The site on this bacterial serine aminopeptidase S33 domain-containing protein posed a mixed chemical problem. It consisted mostly of loops, with aromatic rings and prolines beside glycines and polar side chains, so a binder had to cover hydrophobic surface without leaving polar groups buried and unpaired.

Target sequence: MTGPAPERVTIEGDGGIRLEARWDRPPTPHGAIVFCHPHPQHGGTMTAPLMHKVTKGLVARGLAVLRFNFRGVGLSSGDWAGGLGEIDDVAAAVHHAGTELPDVTPGLAGWSFGAATALAWQAREQDATPFAGIAPPVRTELVERLPQPHELVPARRLFILGDRDQFVTVEDMTGYVAEAGGALNVLSGSDHFFYFREDRVATMIADHFTNEE

Starting minibinder, 73 residues: MSERKLARVLEKAIENGFLENDARFLVFYLRFARNQEDAEDRVRTFVRAYSEYSEDLNSIPEEIIERLKRIVR

Predicted structure:
Amino acid sequence: MTGPAPERVTIEGDGGIRLEARWDRPPTPHGAIVFCHPHPQHGGTMTAPLMHKVTKGLVARGLAVLRFNFRGVGLSSGDWAGGLGEIDDVAAAVHHAGTELPDVTPGLAGWSFGAATALAWQAREQDATPFAGIAPPVRTELVERLPQPHELVPARRLFILGDRDQFVTVEDMTGYVAEAGGALNVLSGSDHFFYFREDRVATMIADHFTNEE
Amino acid sequence: MSERKLARVLEKAIENGFLENDARFLVFYLRFARNQEDAEDRVRTFVRAYSEYSEDLNSIPEEIIERLKRIVR
Repeated sequence: MTGPAPERVTIEGDGGIRLEARWDRPPTPHGAIVFCHPHPQHGGTMTAPLMHKVTKGLVARGLAVLRFNFRGVGLSSGDWAGGLGEIDDVAAAVHHAGTELPDVTPGLAGWSFGAATALAWQAREQDATPFAGIAPPVRTELVERLPQPHELVPARRLFILGDRDQFVTVEDMTGYVAEAGGALNVLSGSDHFFYFREDRVATMIADHFTNEE
Repeated sequence: MSERKLARVLEKAIENGFLENDARFLVFYLRFARNQEDAEDRVRTFVRAYSEYSEDLNSIPEEIIERLKRIVR
């Protein structure tokens, strides 16, 4: 390990849930990003490849990153809760990050299920935290809970999609973003996993959380 | 990719120190490989990325990559 070791923490959640988590931090962060992993039932975890590479890119750009495992994943307590209890896990992670780093700019990011669940949390809480979503499944039959665009309050939102995504068409994502607001970046030649494109994804997200618009 | 090969990948990854969820995600990755060359590239990419953060792998990444590539060939 060429940098400081990752800081392992436990996030205390609602109902006695305990979430395995880790911080990756630069020495003087200017923002703190909660980064939500892909679908637990497909084996998604905070250590999935794109999660690692995006985290590295964000830290290199001065952002602290909190990753956590949803309930029932890894060393987190509890069990799969149908996509609804997982919204409470996002809430717990956001609360933890705000308590740990209260003086920096907050951000929320997710990949696939993680992006959809983060959006569901924002809809539930009418939350306006800047958001970056990597390929959220934007049709209701693809994830357990995805908010309708009108449920979201205005916020700085970036959506990233590969045009070869196996689950989400560019047409469907364009329609969702047109109603929800935000920016959509489409990566030509990329699928749902952004194979060989991870550094580009990391740069887009870091720019989004660093640059003022 | 056949279900038999995917099951063998799961078992082999766990034998090499993958946590169960991460081995399942590797299998998920491989379900969408378009051909053998793509499957081998996905194995390489996954193992290299995972090895940067895993504390539990029991071999160097390149050895694990070769073991898994033999299965997907």

Nothing was measured in a lab: the structures and the effect of each mutation were all computational predictions.

## Variant 1: N21M/F28K

Both mutations were in the binder's helix 2, where N21 rested against target T45 and F28 against target H42, F167 and F193. The pair seemed to diminish predicted affinity sharply, so the starting design remained the current lead. The variant could not be placed reliably on the target. Putting a charge among aromatic rings was a plausible cause, though neither mutation was tested alone.

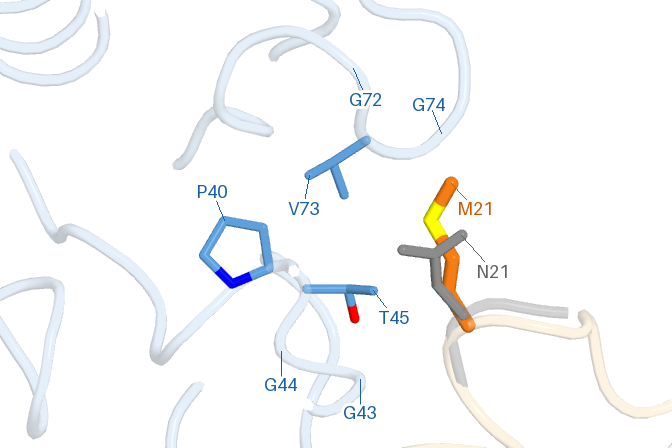
N21M near target G43, T45 and V73, with the old side chain gray, the new one orange and target residues blue. These views use one predicted model apiece and draw its polar contacts as dashes; the discussion ignores those that don't recur across predictions.

## Variant 2: V43I

Binder V43, in helix 3, had no consistent contact with the target. The predicted outcome for engagement was essentially no change, and valine stayed. Isoleucine made no consistent contact either, which probably explained the indifference.

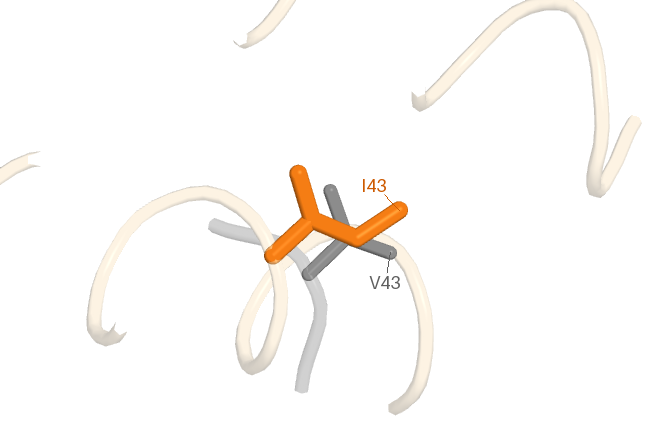
V43I, with no target residue near enough to draw.

## Variant 3: D38E

Binder D38, in helix 3, only grazed target Y195. The variant behaved as an improved binder in the prediction and became the current lead. E38 now lay against Y195, suggesting that one extra methylene supplied useful reach while preserving the charge.

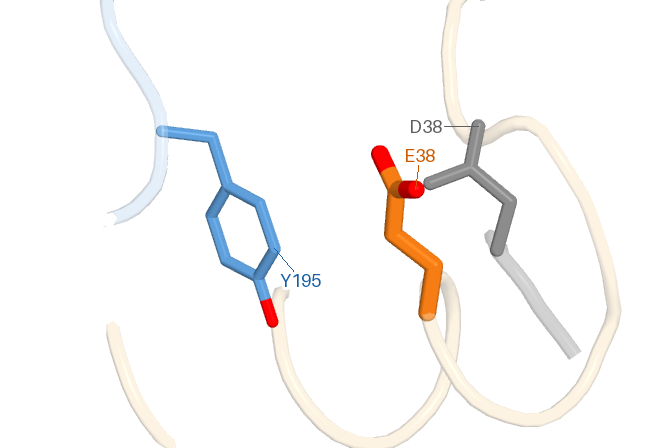
D38E beside target Y195.

## Variant 4: R24Y/F28K

In helix 2, binder R24 touched target G43 and hydrogen-bonded to the Q41 backbone, while binder F28 met target H42, F167 and F193. The variant probably bound far worse, going by the prediction, and was dropped. No dependable binding geometry emerged. Sharing F28K with variant 1 made that mutation the main suspect, without clearing R24Y.

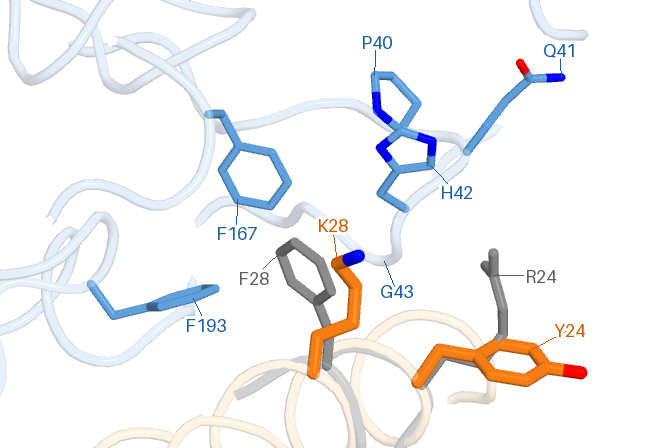
R24Y/F28K near target Q41, H42, G43, F167 and F193.

## Variant 5: D22L/A49S

Binder D22, in helix 2, hydrogen-bonded to target T45 and T47, and binder A49, in helix 3, sat against target P49. Predicted affinity for the target: much worse, with neither mutation kept. S49 still met P49, but L22 only brushed the threonines, and binder R24 lost its packing on target G43. The missing hydrogen bonds were a reasonable explanation, although serine could have contributed.

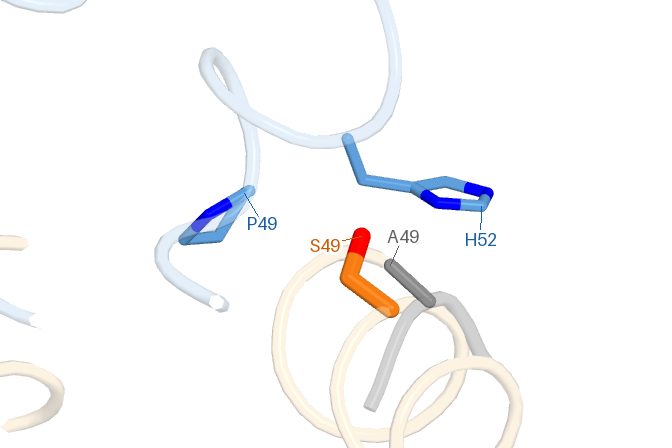
A49S beside target P49 and H52.

## Variant 6: A49N

This time binder A49, lying against target P49, was changed alone. A49N seemed to leave predicted affinity intact and was not carried forward. Asparagine kept P49 and added target H52, to which binder Y53 also gained a hydrogen bond. The extra contacts brought no clear benefit, perhaps because desolvating an amide offset them.

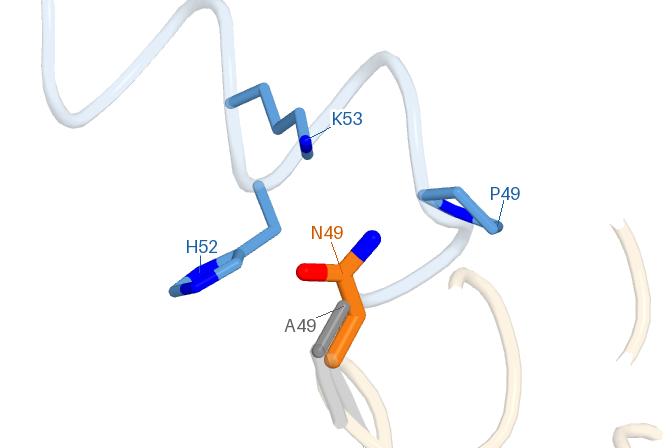
A49N with target P49, H52 and K53.

## Variant 7: F32T

Binder F32, in helix 2, contacted target Q166, F167 and F193. The predicted outcome for engagement was a large improvement, making D38E/F32T the current lead. T32 stayed against Q166 and F167 and formed a hydrogen bond to Q166. A small hydroxyl-bearing residue probably suited this partly polar spot better than a phenyl ring.

The gain came despite losses elsewhere: binder R24 eased off target G43, binder F25 left target A48, and the salt bridge from binder R42 to target D191 disappeared. The binder may have settled into a somewhat different position.

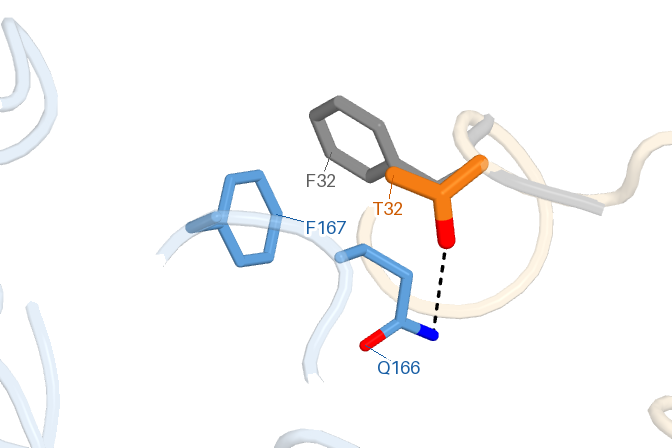
F32T near target Q166 and F167, with the old binder superimposed on the new pose.

## Variant 8: F25A

Binder F25, in helix 2, nestled among target P38, G43, G44, W111 and F193. The F25A variant was predicted to bind far worse and was discarded. Alanine retained only G43, and a new contact between binder R48 and target F196 did not compensate. Glycines let a ring approach the backbone closely, and a methyl group presumably left that space unfilled.

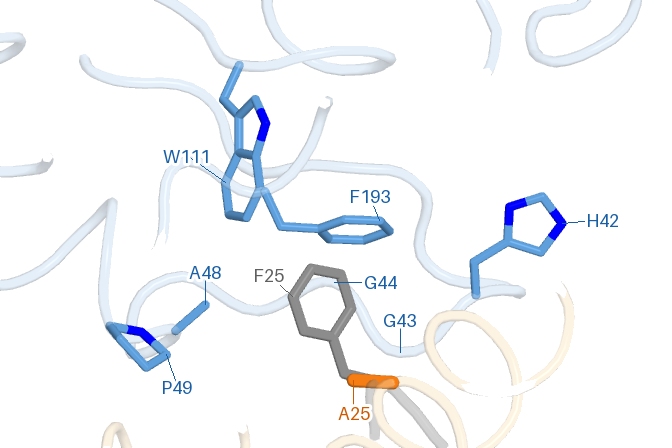
F25A among target G43, G44, W111 and F193.

## Variant 9: F28M/Y53Q

Binder F28 lay against target H42, L142, F167 and F193, while binder Y53, in a loop, covered target P49 and H52. Computed affinity: greatly worsened, leaving the current lead in place. M28 kept only H42 and F167. Q53 held P49 and hydrogen-bonded to the target T47 backbone but lost H52. Reduced aromatic packing at either position could have been responsible.

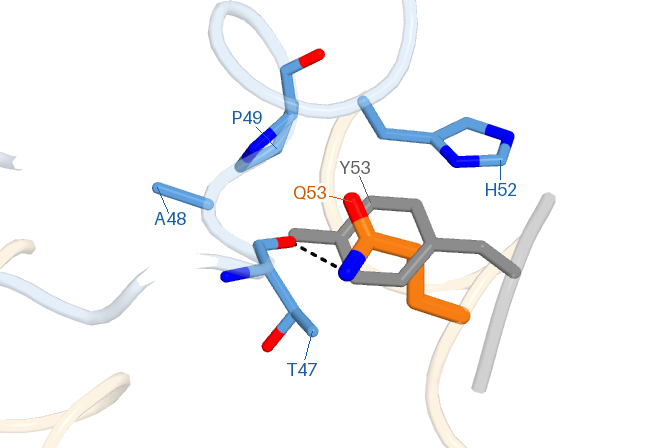
Y53Q near target T47, P49 and H52.

## Variant 10: F28W/F46M

Binder F28 had the same target partners, H42, L142, F167 and F193, while binder F46, in helix 3, skimmed target Y195. The pair seemed to diminish predicted affinity and was set aside. W28 kept those partners and added target H192, and M46 remained marginal at Y195. The contacts did not explain the loss. An oversized indole or altered packing within the binder were both possible.

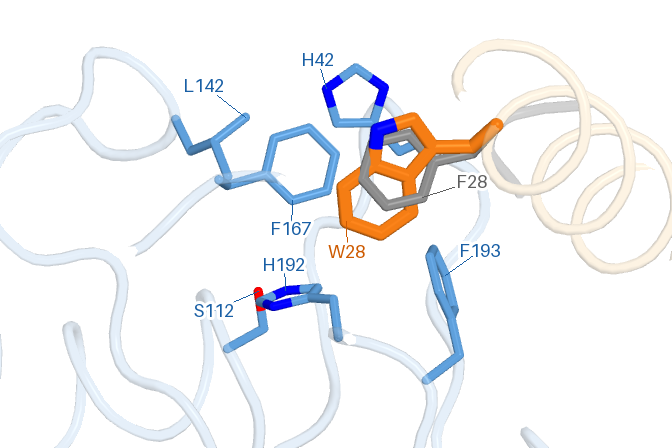
F28W among target H42, L142, F167, H192 and F193.

## Variant 11: T32F/R42Y

Binder T32 touched target F167 and hydrogen-bonded to Q166, while binder R42, in helix 3, scarcely reached target Q166 and D191. The modelled outcome for engagement was a large loss, and both mutations were rejected. The complex was too uncertain to assign contacts. Undoing F32T likely hurt, given variant 7, but the share due to R42Y was unknown.

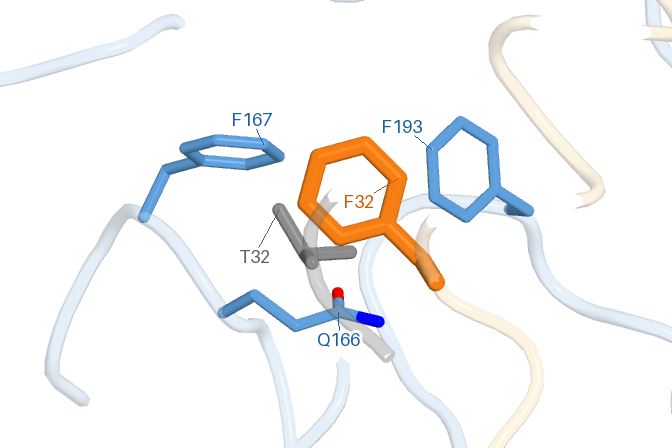
T32F near target Q166, F167 and F193.

## Variant 12: R24H

Binder R24 made only glancing contact with target H42 and G43. In the prediction, R24H behaved as a severely compromised binder and was not kept. Histidine grazed the same residues, and binder R48 gained target F196, so the contacts offered no clear reason.

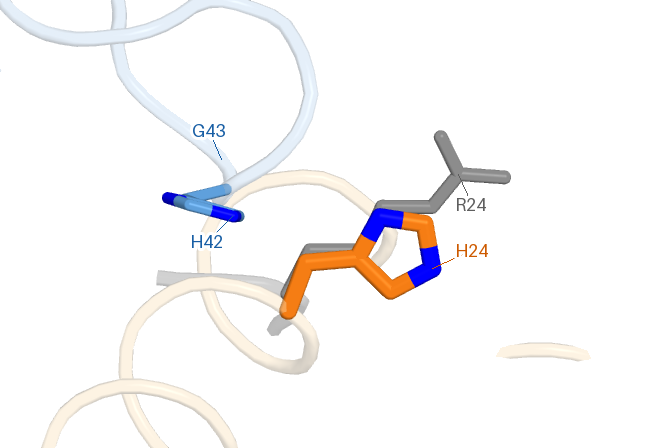
R24H beside target H42 and G43.

## Variant 13: D22H

By this stage, binder D22 only brushed target G43, T45 and T47. The D22H variant was expected to bind far worse, so aspartate stayed. H22 lightly touched both threonines. Farther away, target H52 lost binder Y53 and instead packed and hydrogen-bonded with binder E55, while binder R48 met target F196. Losing the small acidic side chain may have shifted the whole interface.

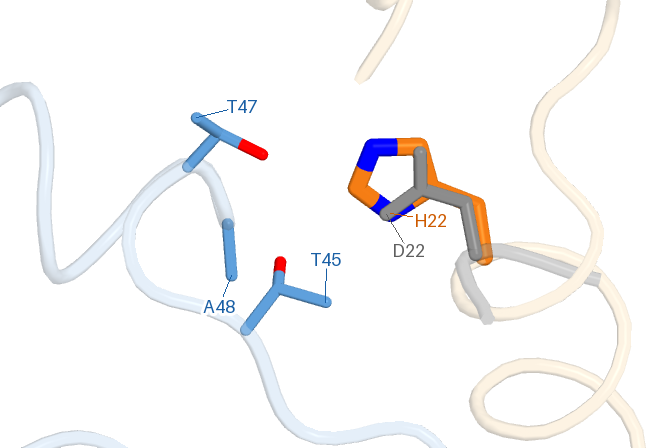
D22H near target T45, T47 and A48.

## Variant 14: L19S/R24K

Binder L19, in a loop, had no stable target contact, and binder R24 skimmed target H42 and G43. Predicted affinity: improved, and both mutations joined the current lead. K24 settled against G43, while S19 still had no stable partner on the target. Either the lysine's fit or an indirect effect of a more polar loop could have helped.

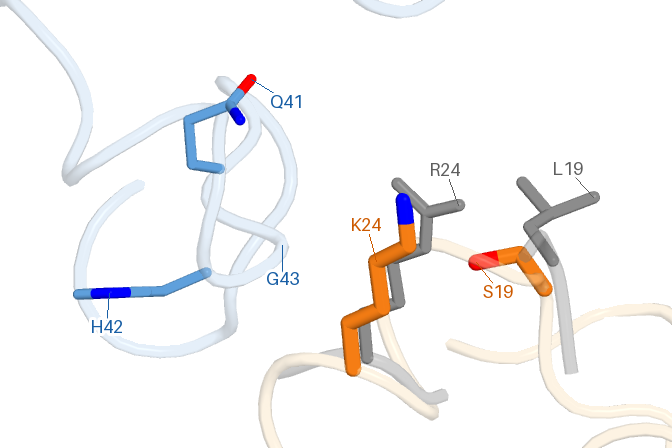
L19S/R24K with target Q41, H42 and G43.

## Variant 15: K24R

Binder K24, resting on target G43, was returned to arginine with S19 retained. K24R seemed to leave predicted affinity about the same, so lysine stayed. Arginine made light contact with target P40, Q41, H42 and G43. This pointed to L19S as the likelier source of the previous gain, perhaps through loop conformation, since direct contacts did not explain it.

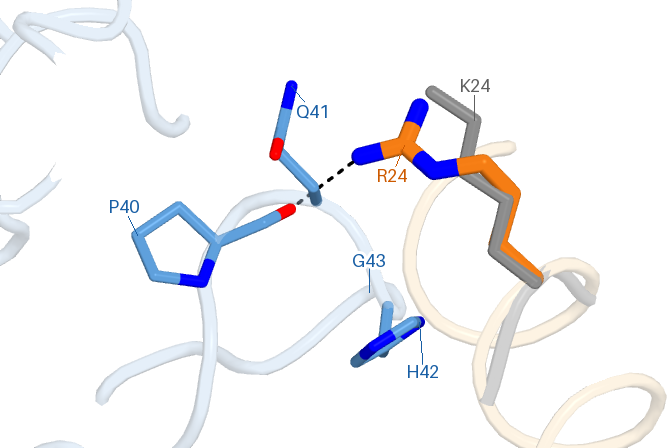
K24R alongside target P40, Q41, H42 and G43.

## Variant 16: A49Y

In the current lead, binder A49 sat against target Y195. The predicted outcome for engagement was a heavy loss, and alanine was retained. Y49 reached target P49, K53 and E198, hydrogen-bonding to the last, but both it and binder Y50 lost their packing on Y195. The bulky ring probably displaced helix 3 from that tyrosine, whereas the smaller asparagine had been tolerated earlier.

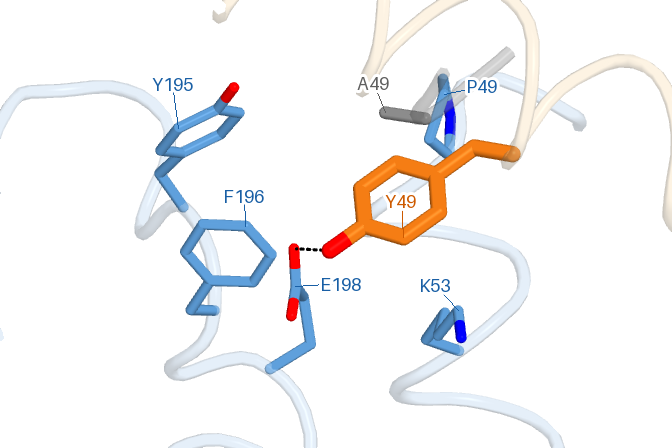
A49Y among target P49, K53, Y195 and E198.

## Variant 17: F25V

Binder F25 contacted target P38, G43, G44, W111 and F193, and its backbone hydrogen-bonded to that of target H42. F25V behaved as a badly compromised binder in the prediction and was dropped. No reliable placement was found. As with alanine, a smaller aliphatic group apparently could not replace the ring's reach and flat face.

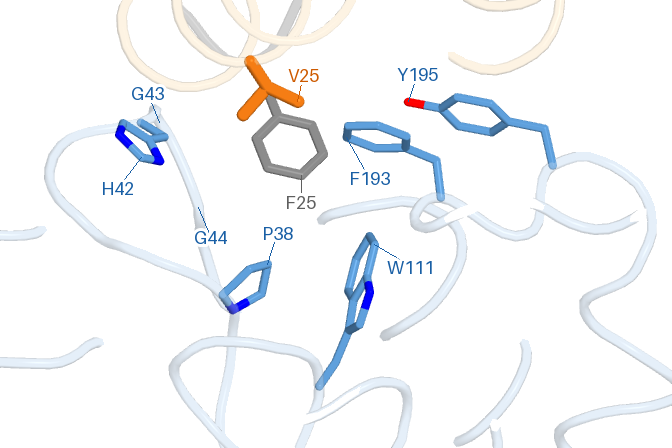
F25V superimposed on the earlier design's pose, near target P38, H42, G43, W111 and F193.

## What the predictions favored

The best design overall carried L19S/R24K/F32T/D38E. Its interface was confidently modelled, and it was predicted to bind far better than the start.

Final sequence: MSERKLARVLEKAIENGFSENDAKFLVFYLRTARNQEEAEDRVRTFVRAYSEYSEDLNSIPEEIIERLKRIVR

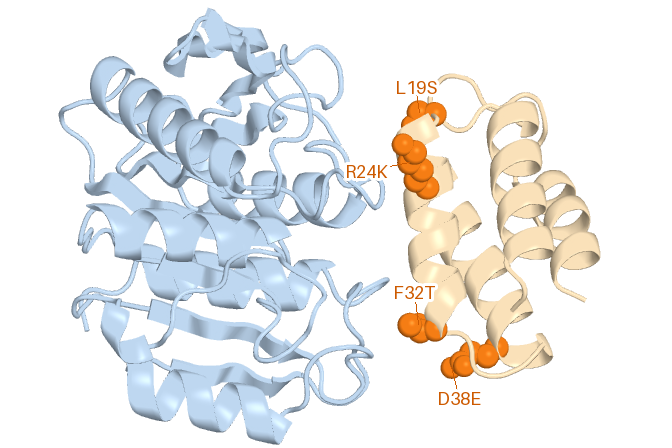
The final complex, with the target pale blue, the binder pale orange and side chains differing from the start as orange spheres.

The predictions favored two phenylalanines on binder helix 2: F25 against target P38, G43, G44, W111 and F193, and F28 against target H42, L142, F167 and F193. The evidence was firmer for F25, because F28 was never changed alone. Around them, the preferred binder residues were a small hydrogen-bonding threonine at 32, lysine or arginine at 24, aspartate at 22, glutamate at 38 and probably serine at 19. Binder Y29, T45, A49 and Y50 covered target Y195, while binder Y53 lay on target P49, H52 and K53.

The predictions argued against shrinking F25, putting bulky rings at binder positions 32 or 49, using histidine at 22 or 24 and, less certainly, placing a charge at 28. Extra contacts were no guarantee of a predicted gain, especially when they came at the cost of existing aromatic packing.